Swapping residues in a nanobody against a Tox-REase-5 domain

Target, a Tox-REase-5 domain-containing protein from the Rhodococcus erythropolis group (possibly just one domain): DITLLASERGQSQSVATGSFLSRRRQEIASMFDQNGNLTPNAAFQQLVTGVDPAFTYYLPAPFRPTGRISIDNWIRELNILQEVKGNYDMLFRPHVPDFMRDNIVDGMLEQAERQVRAIALAGSDAHLQWVFLQEQAAQIMEDAFDEVIGLENINIIVFGGE

Starting nanobody: QVQLVETGGGLVQAGGSLRLSCAASGNISNIVLTGWFRQAPGKQRELVAAIDDDGDTNYADSVKGRFTISRDNTKGSVYLQMNSLKPEDTAVYYCAALQRVGRKIYREYWGRGTQVTVSS

Computed backbone of the complex, before any changes:
């Protein structure tokens, strides 16, 4: 089983015992605009998860230099881990060069592979969900996940409203 | 599109009971999971109870034995019966539903929430 915890202080924590996580202060500062309000992506993450976006969960990941990977939320009772993706217009906006879209898709595939691998290494049966603000981004990533062995079982959630 | 509307919240004394209702409207086909979440001030939102399309239920440990989730399949409404209420149950309660719309794509809907306040 995975043990997931959130740090309310927003600081890095050791992953030596296998489950605890915070964000560094620099990452926290980037979630606020010049007026002290959450950025649109941070606000969406908070809307989806109900968690202060200054917090995140880590999974142990010995294959990473940091020893860990991040995930945005854990619904413990359902054993669901969630990654939240806000505005990704660049995936489907007209006139965006293919290499820019490909870089974003590749980055998401790499993130998903790390998450799936960390879940497997933890011996967990947690279900991984990717929650998208934008249906078009969700559809693009469904197709991309289907083409990669090990990612085809990721459930894709489109946030549907109130 | 699916809209969810919660009703039944209010003020109740400790030891009392409330029944919350979640009414779904719009295109409600293929809803595979419906649940109740709650959020108290200063706390993370947490799952309270969920029911899937097979009728299987899940509960938070803090509410097991006191709360019961149920579904009226004819109306598509989901209910949360809350008994033996404690001040710690004070929160905004949200209904949420998950709708399958593709092979692996689901839509997630949330209601606006209803306040439950339990006085000592």
């Amino acid at each position: 089983d995975i043990t997931l915890l959130a740090s309310e202080r927003g600081q890095s924590q050791s992953v030596a015992t296998g489950s605890f996580l915070s964000r560094r202060r620099q990452e926290i500062a980037s979630m606020f605009d010049q007026n002290g309000n959450l950025t649109p992506n941070a606000a969406f993450q908070q809307l989806v998860t109900g968690v202060d976006p200054a917090f995140t969960y880590y999974l142990p990941a010995p294959f990473r230099p940091t020893g860990r990977i991040s995930i945005d939320n854990w619904i413990r009772e359902l054993n669901i881990l969630q990654e939240v993706k806000g505005n990704y217009d660049m995936l489907f906006r007209p006139h965006v060069p293919d290499f820019m879209r490909d870089n974003i898709v590749d980055g998401m595939l790499e993130q998903a592979e790390r998450q799936v691998r960390a879940i497997a290494l933890a011996g967990s049966d947690a279900h991984l969900q990717w929650v998208f603000l934008q249906e078009q981004a969700a559809q693009i990533m469904e197709d991309a996940f289907d083409e990669v062995i090990g990612l085809e079982n990721i459930n894709i959630i489109v946030f549907g409203g109130e | 599109q699916v809209q969810l509307v919660e009703t039944g919240g209010g003020l109740v004394q400790a030891g009392g009971s409330l029944r919350l209702s979640c009414a779904a409207s719009g295109n409600i086909s293929n809803i595979v999971l419906t649940g109740w979440f709650r959020q108290a001030p200063g706390k993370q939102r947490e799952l309270v109870a969920a029911i899937d399309d097979d009728g299987d239920t899940n509960y938070a440990d803090s509410v097991k034995g006191r709360f019961t989730i149920s579904r009226d399949n004819t109306k598509g409404s989901v209910y949360l019966q809350m008994n033996s209420l404690k001040p710690e149950d004070t929160a905004v309660y949200y209904c949420a539903a998950l709708q399958r719309v593709g092979r692996k794509i689901y839509r997630e809907y949330w209601g606006r929430g209803t306040q439950v306040t339990v006085s000592s």

The site has two parts. The nanobody's CDR3 loop pairs backbone to backbone with the target strand around I156 and V158, beside a helix carrying the acidic E135, E142 and D146. Its framework and CDR2 lie against target V48, G50, I75, E77 and L78. Numbering is sequential along each chain, with no antibody scheme.

Nothing here is measured: structures and binding effects all come from a model. Each step makes swaps in the parent, the best nanobody so far, and is compared with it.

Step 1 swaps I to Y at position 105 and Y to M at 106. What happens to predicted binding is that it drops sharply. Parent I105 packs on target Q139, E142 and I156, while Y106 lies over target N155 and I157 and pairs with the strand. The variant has no reliable pose, so its contacts are unknown, but both swaps reshape the middle of that pairing.

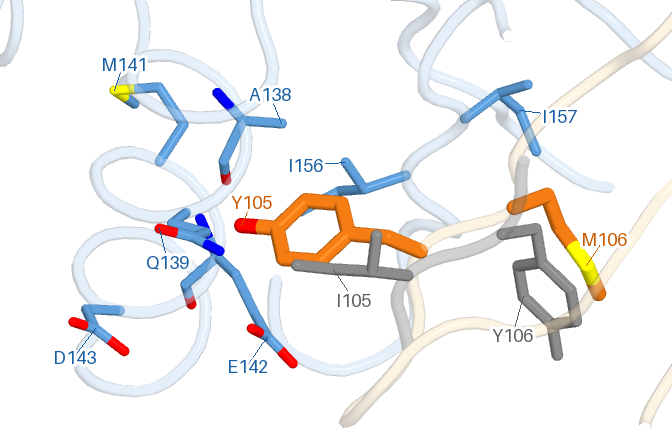
I to Y at 105 and Y to M at 106 near target E142, I156 and I157, with old side chains gray, new ones orange and target residues blue. Throughout, dashed lines are the polar contacts of just the one model drawn; the description keeps to bonds found in a majority of the models.

Step 2 swaps Y to F at position 59 and E to K at 108. The model says this greatly weakens the interface, and it cannot place the variant confidently. Y59 in CDR2 only grazes target E77. E108 packs on target I157 and bonds through its backbone to V158 and G160, so lysine may be a poor fit beside this largely nonpolar stretch.

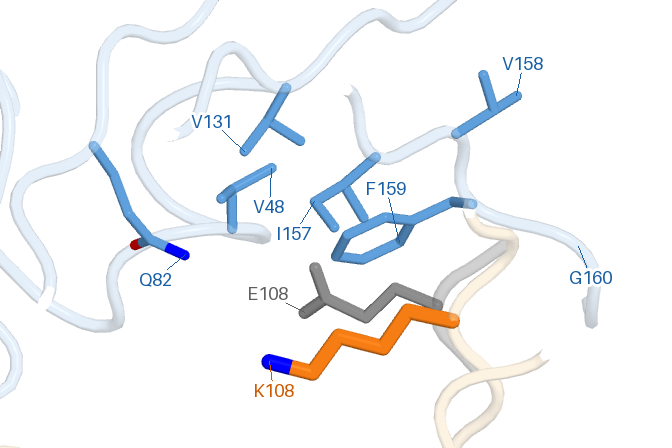
E to K at 108, with target V131, I157 and F159.

Step 3 swaps L to I at position 98 and Y to K at 109, both in CDR3. As a result, predicted affinity decreases, and the pose becomes uncertain. L98 rests on target I157, and Y109 skims target G161. Isoleucine branches closer to the backbone and lysine replaces a ring with a charge; either could be responsible.

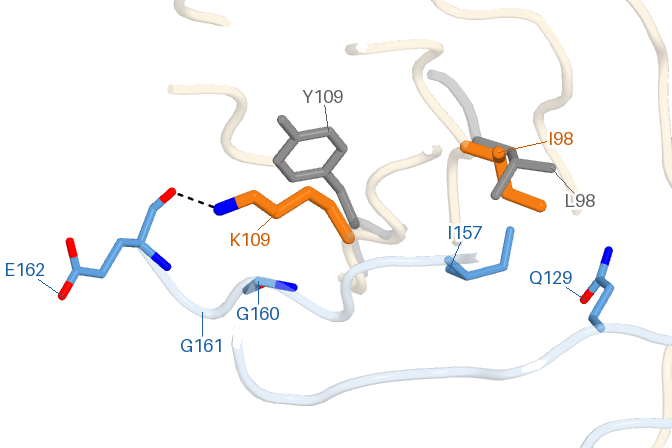
L to I at 98 and Y to K at 109, with target I157 and G161.

Step 4 swaps A to P at position 50, L to P at 98, R to L at 107 and Y to E at 109. Computed binding goes far down, with no dependable pose. Leucine cannot keep the salt bridge from R107 to target E135. The prolines, one near target L78 and one at the I157 contact, lack a backbone NH and may distort the nanobody's own strands.

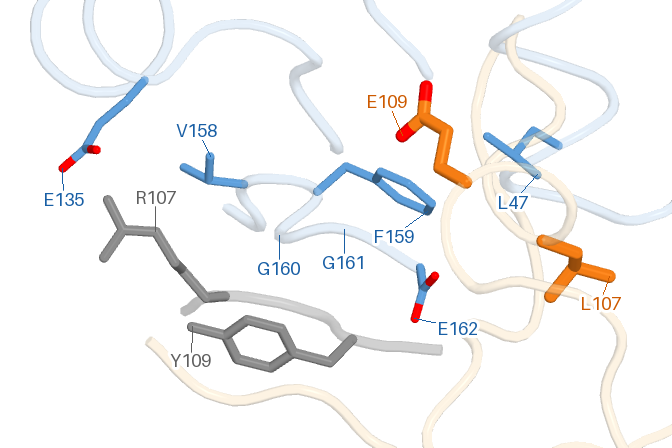
R to L at 107 and Y to E at 109, with target E135, G160 and G161.

Step 5 swaps I to F at position 105 and Y to L at 106. The model says the interface is much weaker and finds no convincing pose. As in step 1, a ring arrives beside the target's acidic helix while another leaves target N155 and I157. Preserving hydrophobic character is apparently not enough here.

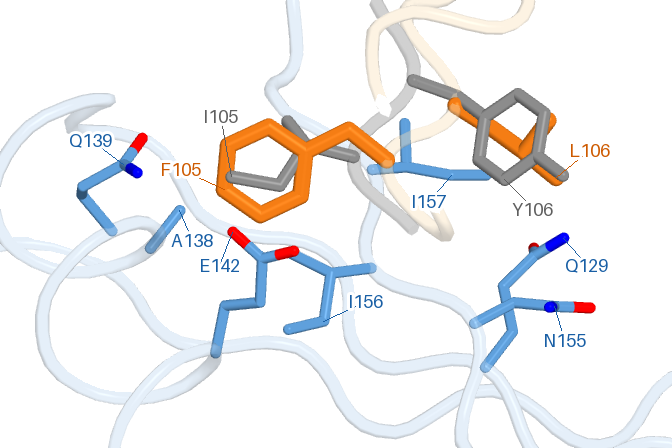
I to F at 105 and Y to L at 106, with target E142, N155 and I157.

Step 6 swaps Y to E at position 59 and R to F at 103. Predicted affinity decreases steeply, and the placement is unreliable. Phenylalanine cannot form the salt bridge that R103 makes with target D146, and the new glutamate may sit near target E77. Both swaps plausibly worsen the charge match.

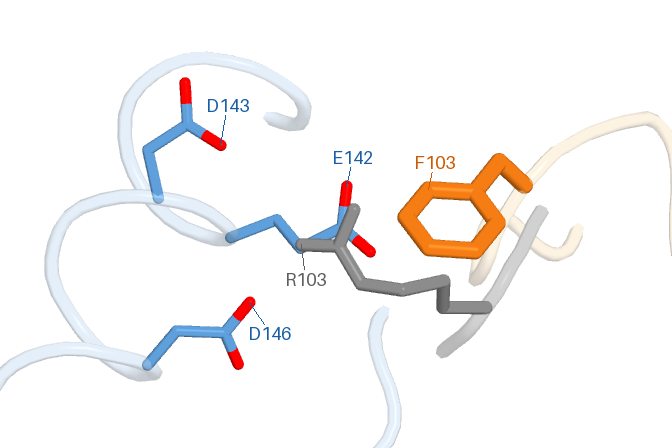
R to F at 103, with target E142, D143 and D146.

Step 7 swaps L to A at position 33, R to N at 103, K to H at 104 and Y to V at 106. Modelled binding falls a long way, leaving no trustworthy pose. Parent R103 and K104 both form salt bridges with target D146, which asparagine and a mostly neutral histidine are unlikely to replace. Valine also offers less cover for target I157, while L33 in CDR1 has only a marginal contact with target L78 to lose.

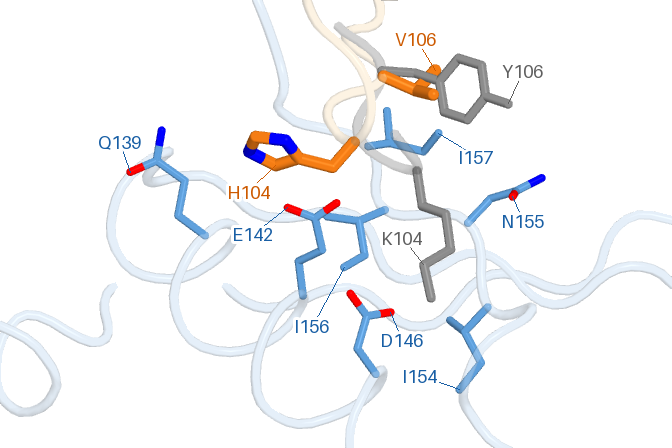
K to H at 104 and Y to V at 106, with target D146, N155 and I157.

Step 8 swaps L to I at position 33, Y to D at 59, R to K at 103 and Y to F at 106. The model says this weakens the interface severely, and no firm pose emerges. Position 103 stays positive for target D146, and 106 keeps a ring for target I157. The aspartate near target E77 is the most drastic change, but the contacts do not identify a cause.

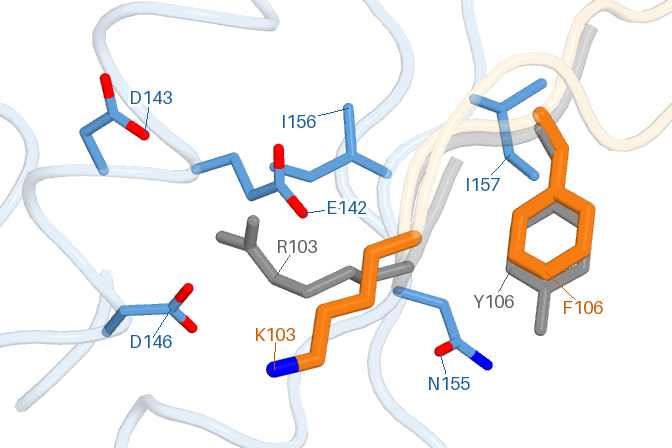
R to K at 103 and Y to F at 106, with target D146, N155 and I157.

Step 9 swaps E to D at position 108 and Y to R at 109. Expected affinity decreases greatly, again without a settled pose. Aspartate tends to suit strands poorly and may disturb the backbone pairing with target V158 and G160. Arginine puts a charge at 109, near target G161, as the losing variants of steps 3 and 4 do.

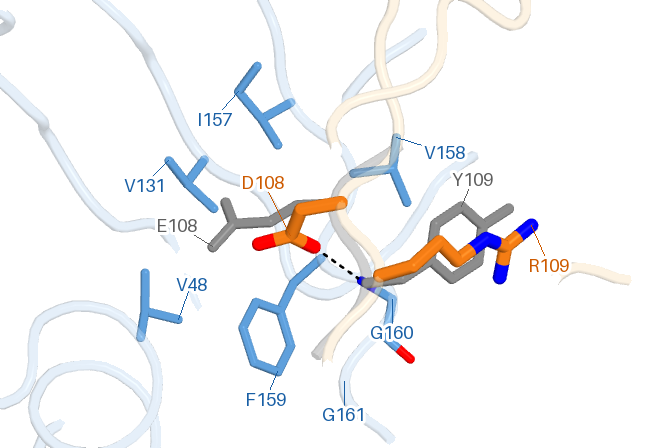
E to D at 108 and Y to R at 109, with target V158, G160 and G161.

Step 10 swaps K to E at position 104 and Y to F at 106. Predicted binding goes down, and the pose is in doubt. K104 bridges to target D146 and hydrogen bonds to the backbone of E152, so glutamate would probably be repelled there. The lost hydroxyl at 106 may also contribute.

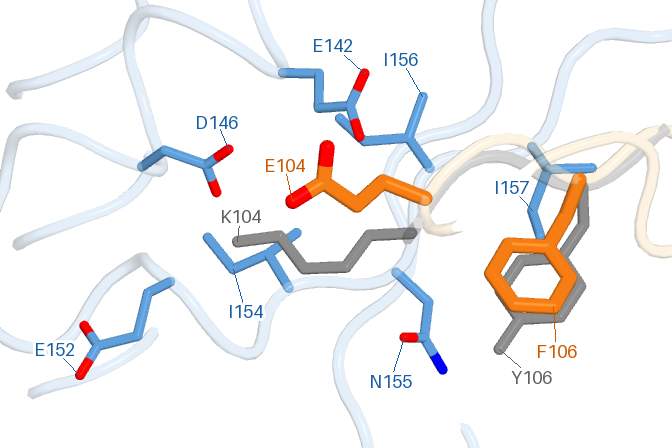
K to E at 104 and Y to F at 106, with target D146, E152 and I157.

Step 11 swaps N to S at position 58 and I to A at 105. The model says the interface weakens substantially and cannot settle on a pose. Both side chains shrink, which likely removes packing on target L78 at position 58 and on target Q139, E142 and I156 at 105.

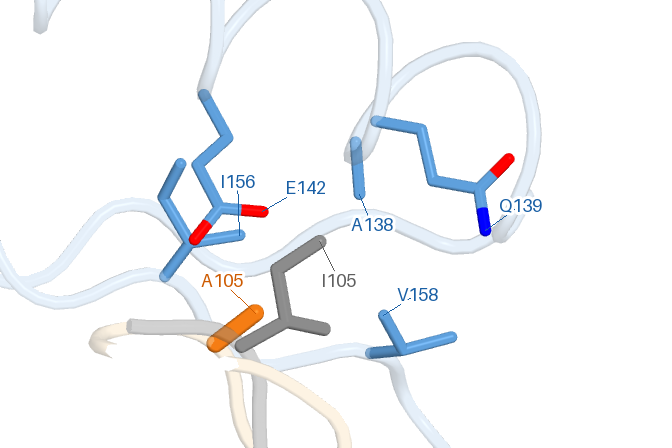
I to A at 105, with target Q139, E142 and I156.

Step 12 swaps I to R at position 105 and Y to Q at 109. As a result, predicted affinity increases greatly. R105 still packs on target Q139 and I156, and adds salt bridges to E135 and E142 and a hydrogen bond to Q139. Arginine seems suited to this spot, with a long stem for packing and a charged tip for the acids. Q109 gains a hydrogen bond to the backbone of target G160, so the credit cannot be divided. Some packing is lost elsewhere, including that of E108 on target I157. This variant becomes the parent.

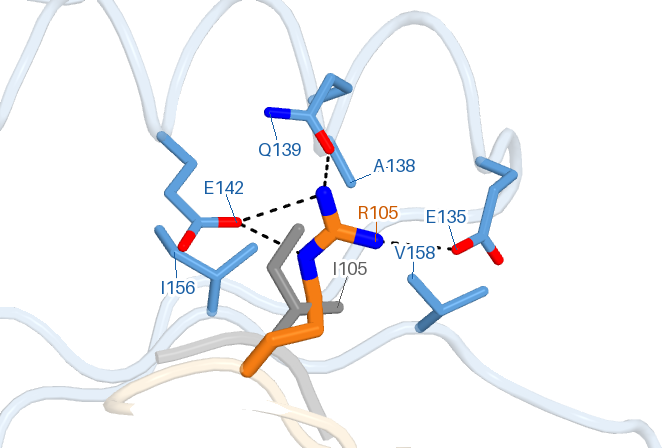
I to R at 105, with target E135, Q139, E142 and I156.

Step 13 swaps L to F at position 33, L to Y at 98, R to E at 105 and Y to F at 106. Computed binding drops heavily, with no credible pose. Glutamate at 105 would face target E135 and E142, presumably turning attraction into repulsion. The swaps at 98 and 106 also alter the side chains covering target I157.

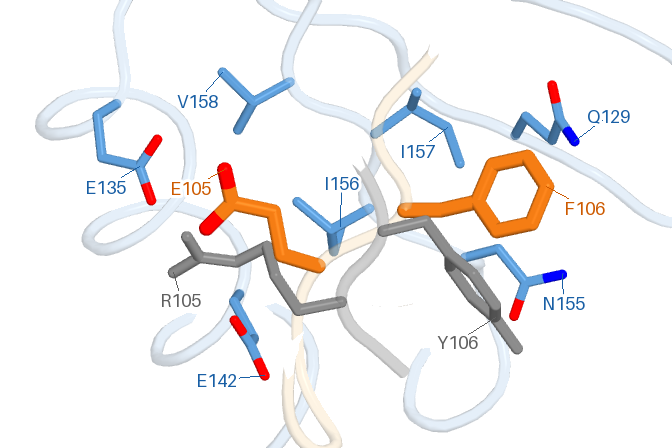
R to E at 105 and Y to F at 106, with target E135, E142 and I157.

Step 14 swaps N to K at position 58 and E to L at 108. The model says this strengthens the interface. K58 keeps the packing on target L78 but loses a hydrogen bond to the backbone of E77. L108 keeps the same backbone bonds to target V158 and G160. Elsewhere, nanobody L33 and R107 gain packing on target L4 and G160 respectively, and R112 loses a salt bridge to target E162. These contacts do not clearly explain the gain, though a less negative nanobody may suit this acidic target. Both swaps carry forward.

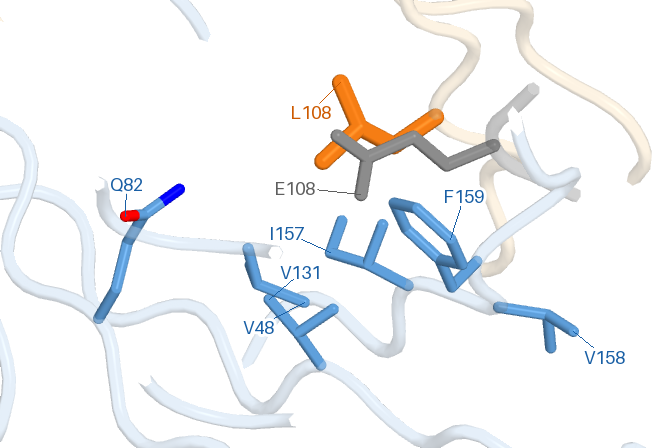
E to L at 108, with target V131, I157 and F159.

Step 15 swaps L to F at position 33, K to N at 104, R to K at 105 and L to V at 108. Predicted affinity decreases sharply. N104 keeps its bonds to the target backbone but loses the salt bridge to D146 and the packing on E142 and I156. K105 still bridges to target E142 but no longer to E135. F33 trades target L4 for I2, V108 adds packing on target I157 and F159, and nanobody L47 comes off target I75. The lost charge pairs may outweigh the added packing.

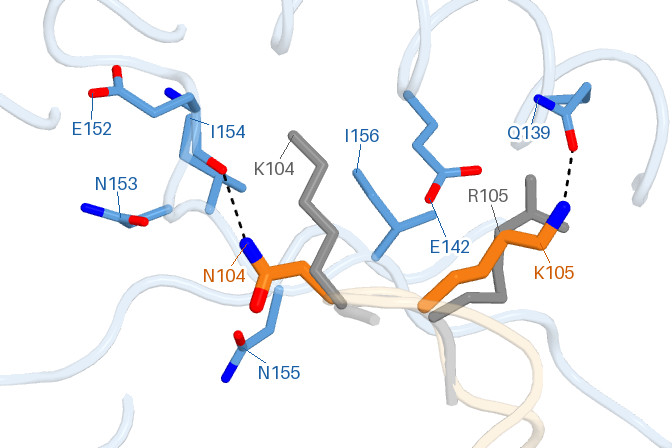
K to N at 104 and R to K at 105, with target Q139, E142, E152 and I156.

Step 16 swaps L to P at position 33 and D to E at 52. Modelled binding goes far down, and the pose is no longer reliable. In the parent, L33 packs on target L4 and L5, and D52 in CDR2 on L5. Proline may bend CDR1 away from these leucines, and the longer glutamate may crowd them.

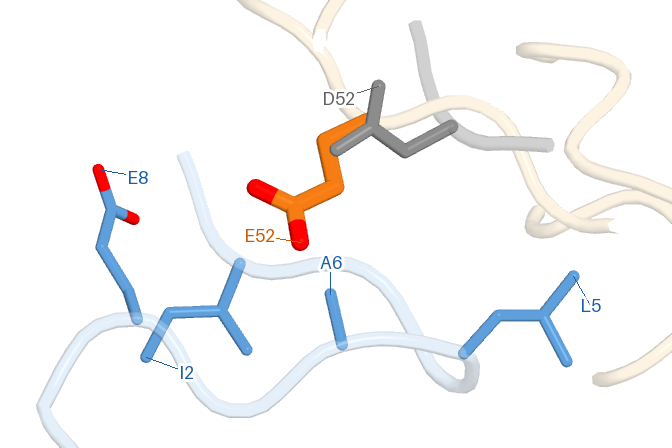
D to E at 52, with target I2, L5 and E8.

Step 17 swaps D to N at position 56, K to R at 104, R to Y at 107 and Q to Y at 109. The model says the interface strengthens. N56 removes a negative charge close to target E8. R104 keeps the salt bridge to target D146 and hydrogen bonds to the backbones of E142, L151 and I154 as well as E152, a reach its forked tip plausibly allows. Y107 exchanges the salt bridge to target E135 for a hydrogen bond and packs on E135 and V158. Y109 restores the starting residue, still packing on target G160 but giving up glutamine's hydrogen bonds, and nanobody W110 loses its packing on target F159. No single swap can be credited, and all are kept.

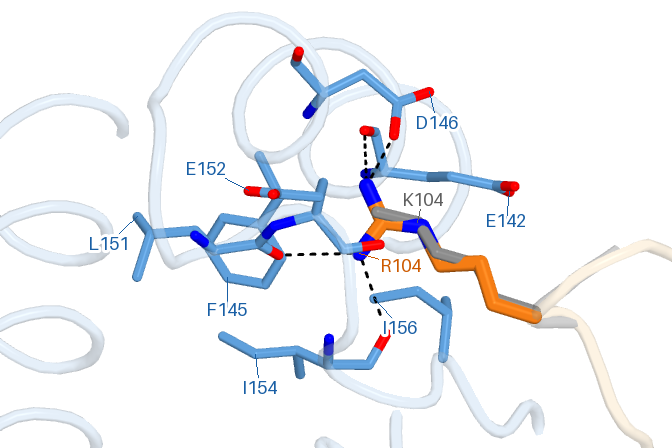
K to R at 104, with target E142, D146, L151, E152 and I154.

The step 17 variant is the best overall, with a confident modelled interface and predicted binding far stronger than at the start. It differs from the starting nanobody by N56, K58, R104, R105, Y107 and L108.

Final nanobody: QVQLVETGGGLVQAGGSLRLSCAASGNISNIVLTGWFRQAPGKQRELVAAIDDDGNTKYADSVKGRFTISRDNTKGSVYLQMNSLKPEDTAVYYCAALQRVGRRRYYLYWGRGTQVTVSS

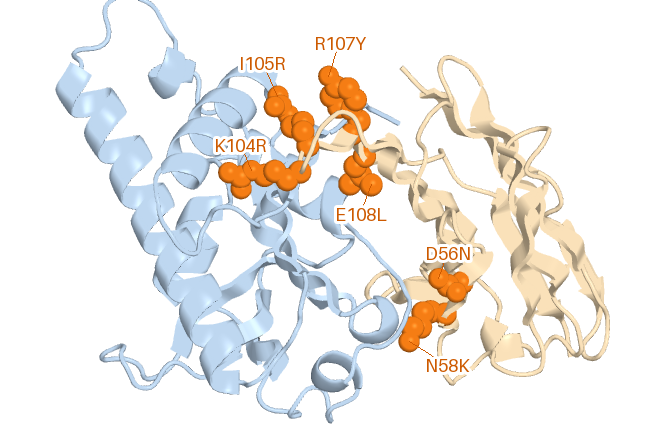
The final complex, with the target pale blue, the nanobody pale orange and side chains that differ from the start as orange spheres.

The predictions favor a CDR3 that pairs with target I156, V158 and G160 while presenting arginines to the acidic helix: 103 and 104 to D146, and 105 to E135 and E142. They favor L98 and Y106 over target I157, tyrosine at 107 against target E135 and V158, leucine at 108, and a neutral tyrosine or glutamine at 109. Outside CDR3, the best model has nanobody F37, L47, A50 and K58 covering the patch formed by target I75 and L78, R45 bonding to the backbone around target V48, and L33 and D52 against target L4.

The predictions disfavor losing positive charge at 103 or 104, putting an acid, a ring or alanine at 105, placing a charge at 109, introducing prolines, and replacing L33, Y59, L98 or Y106. Every swap is tested alongside others, so these are preferences inferred from combinations.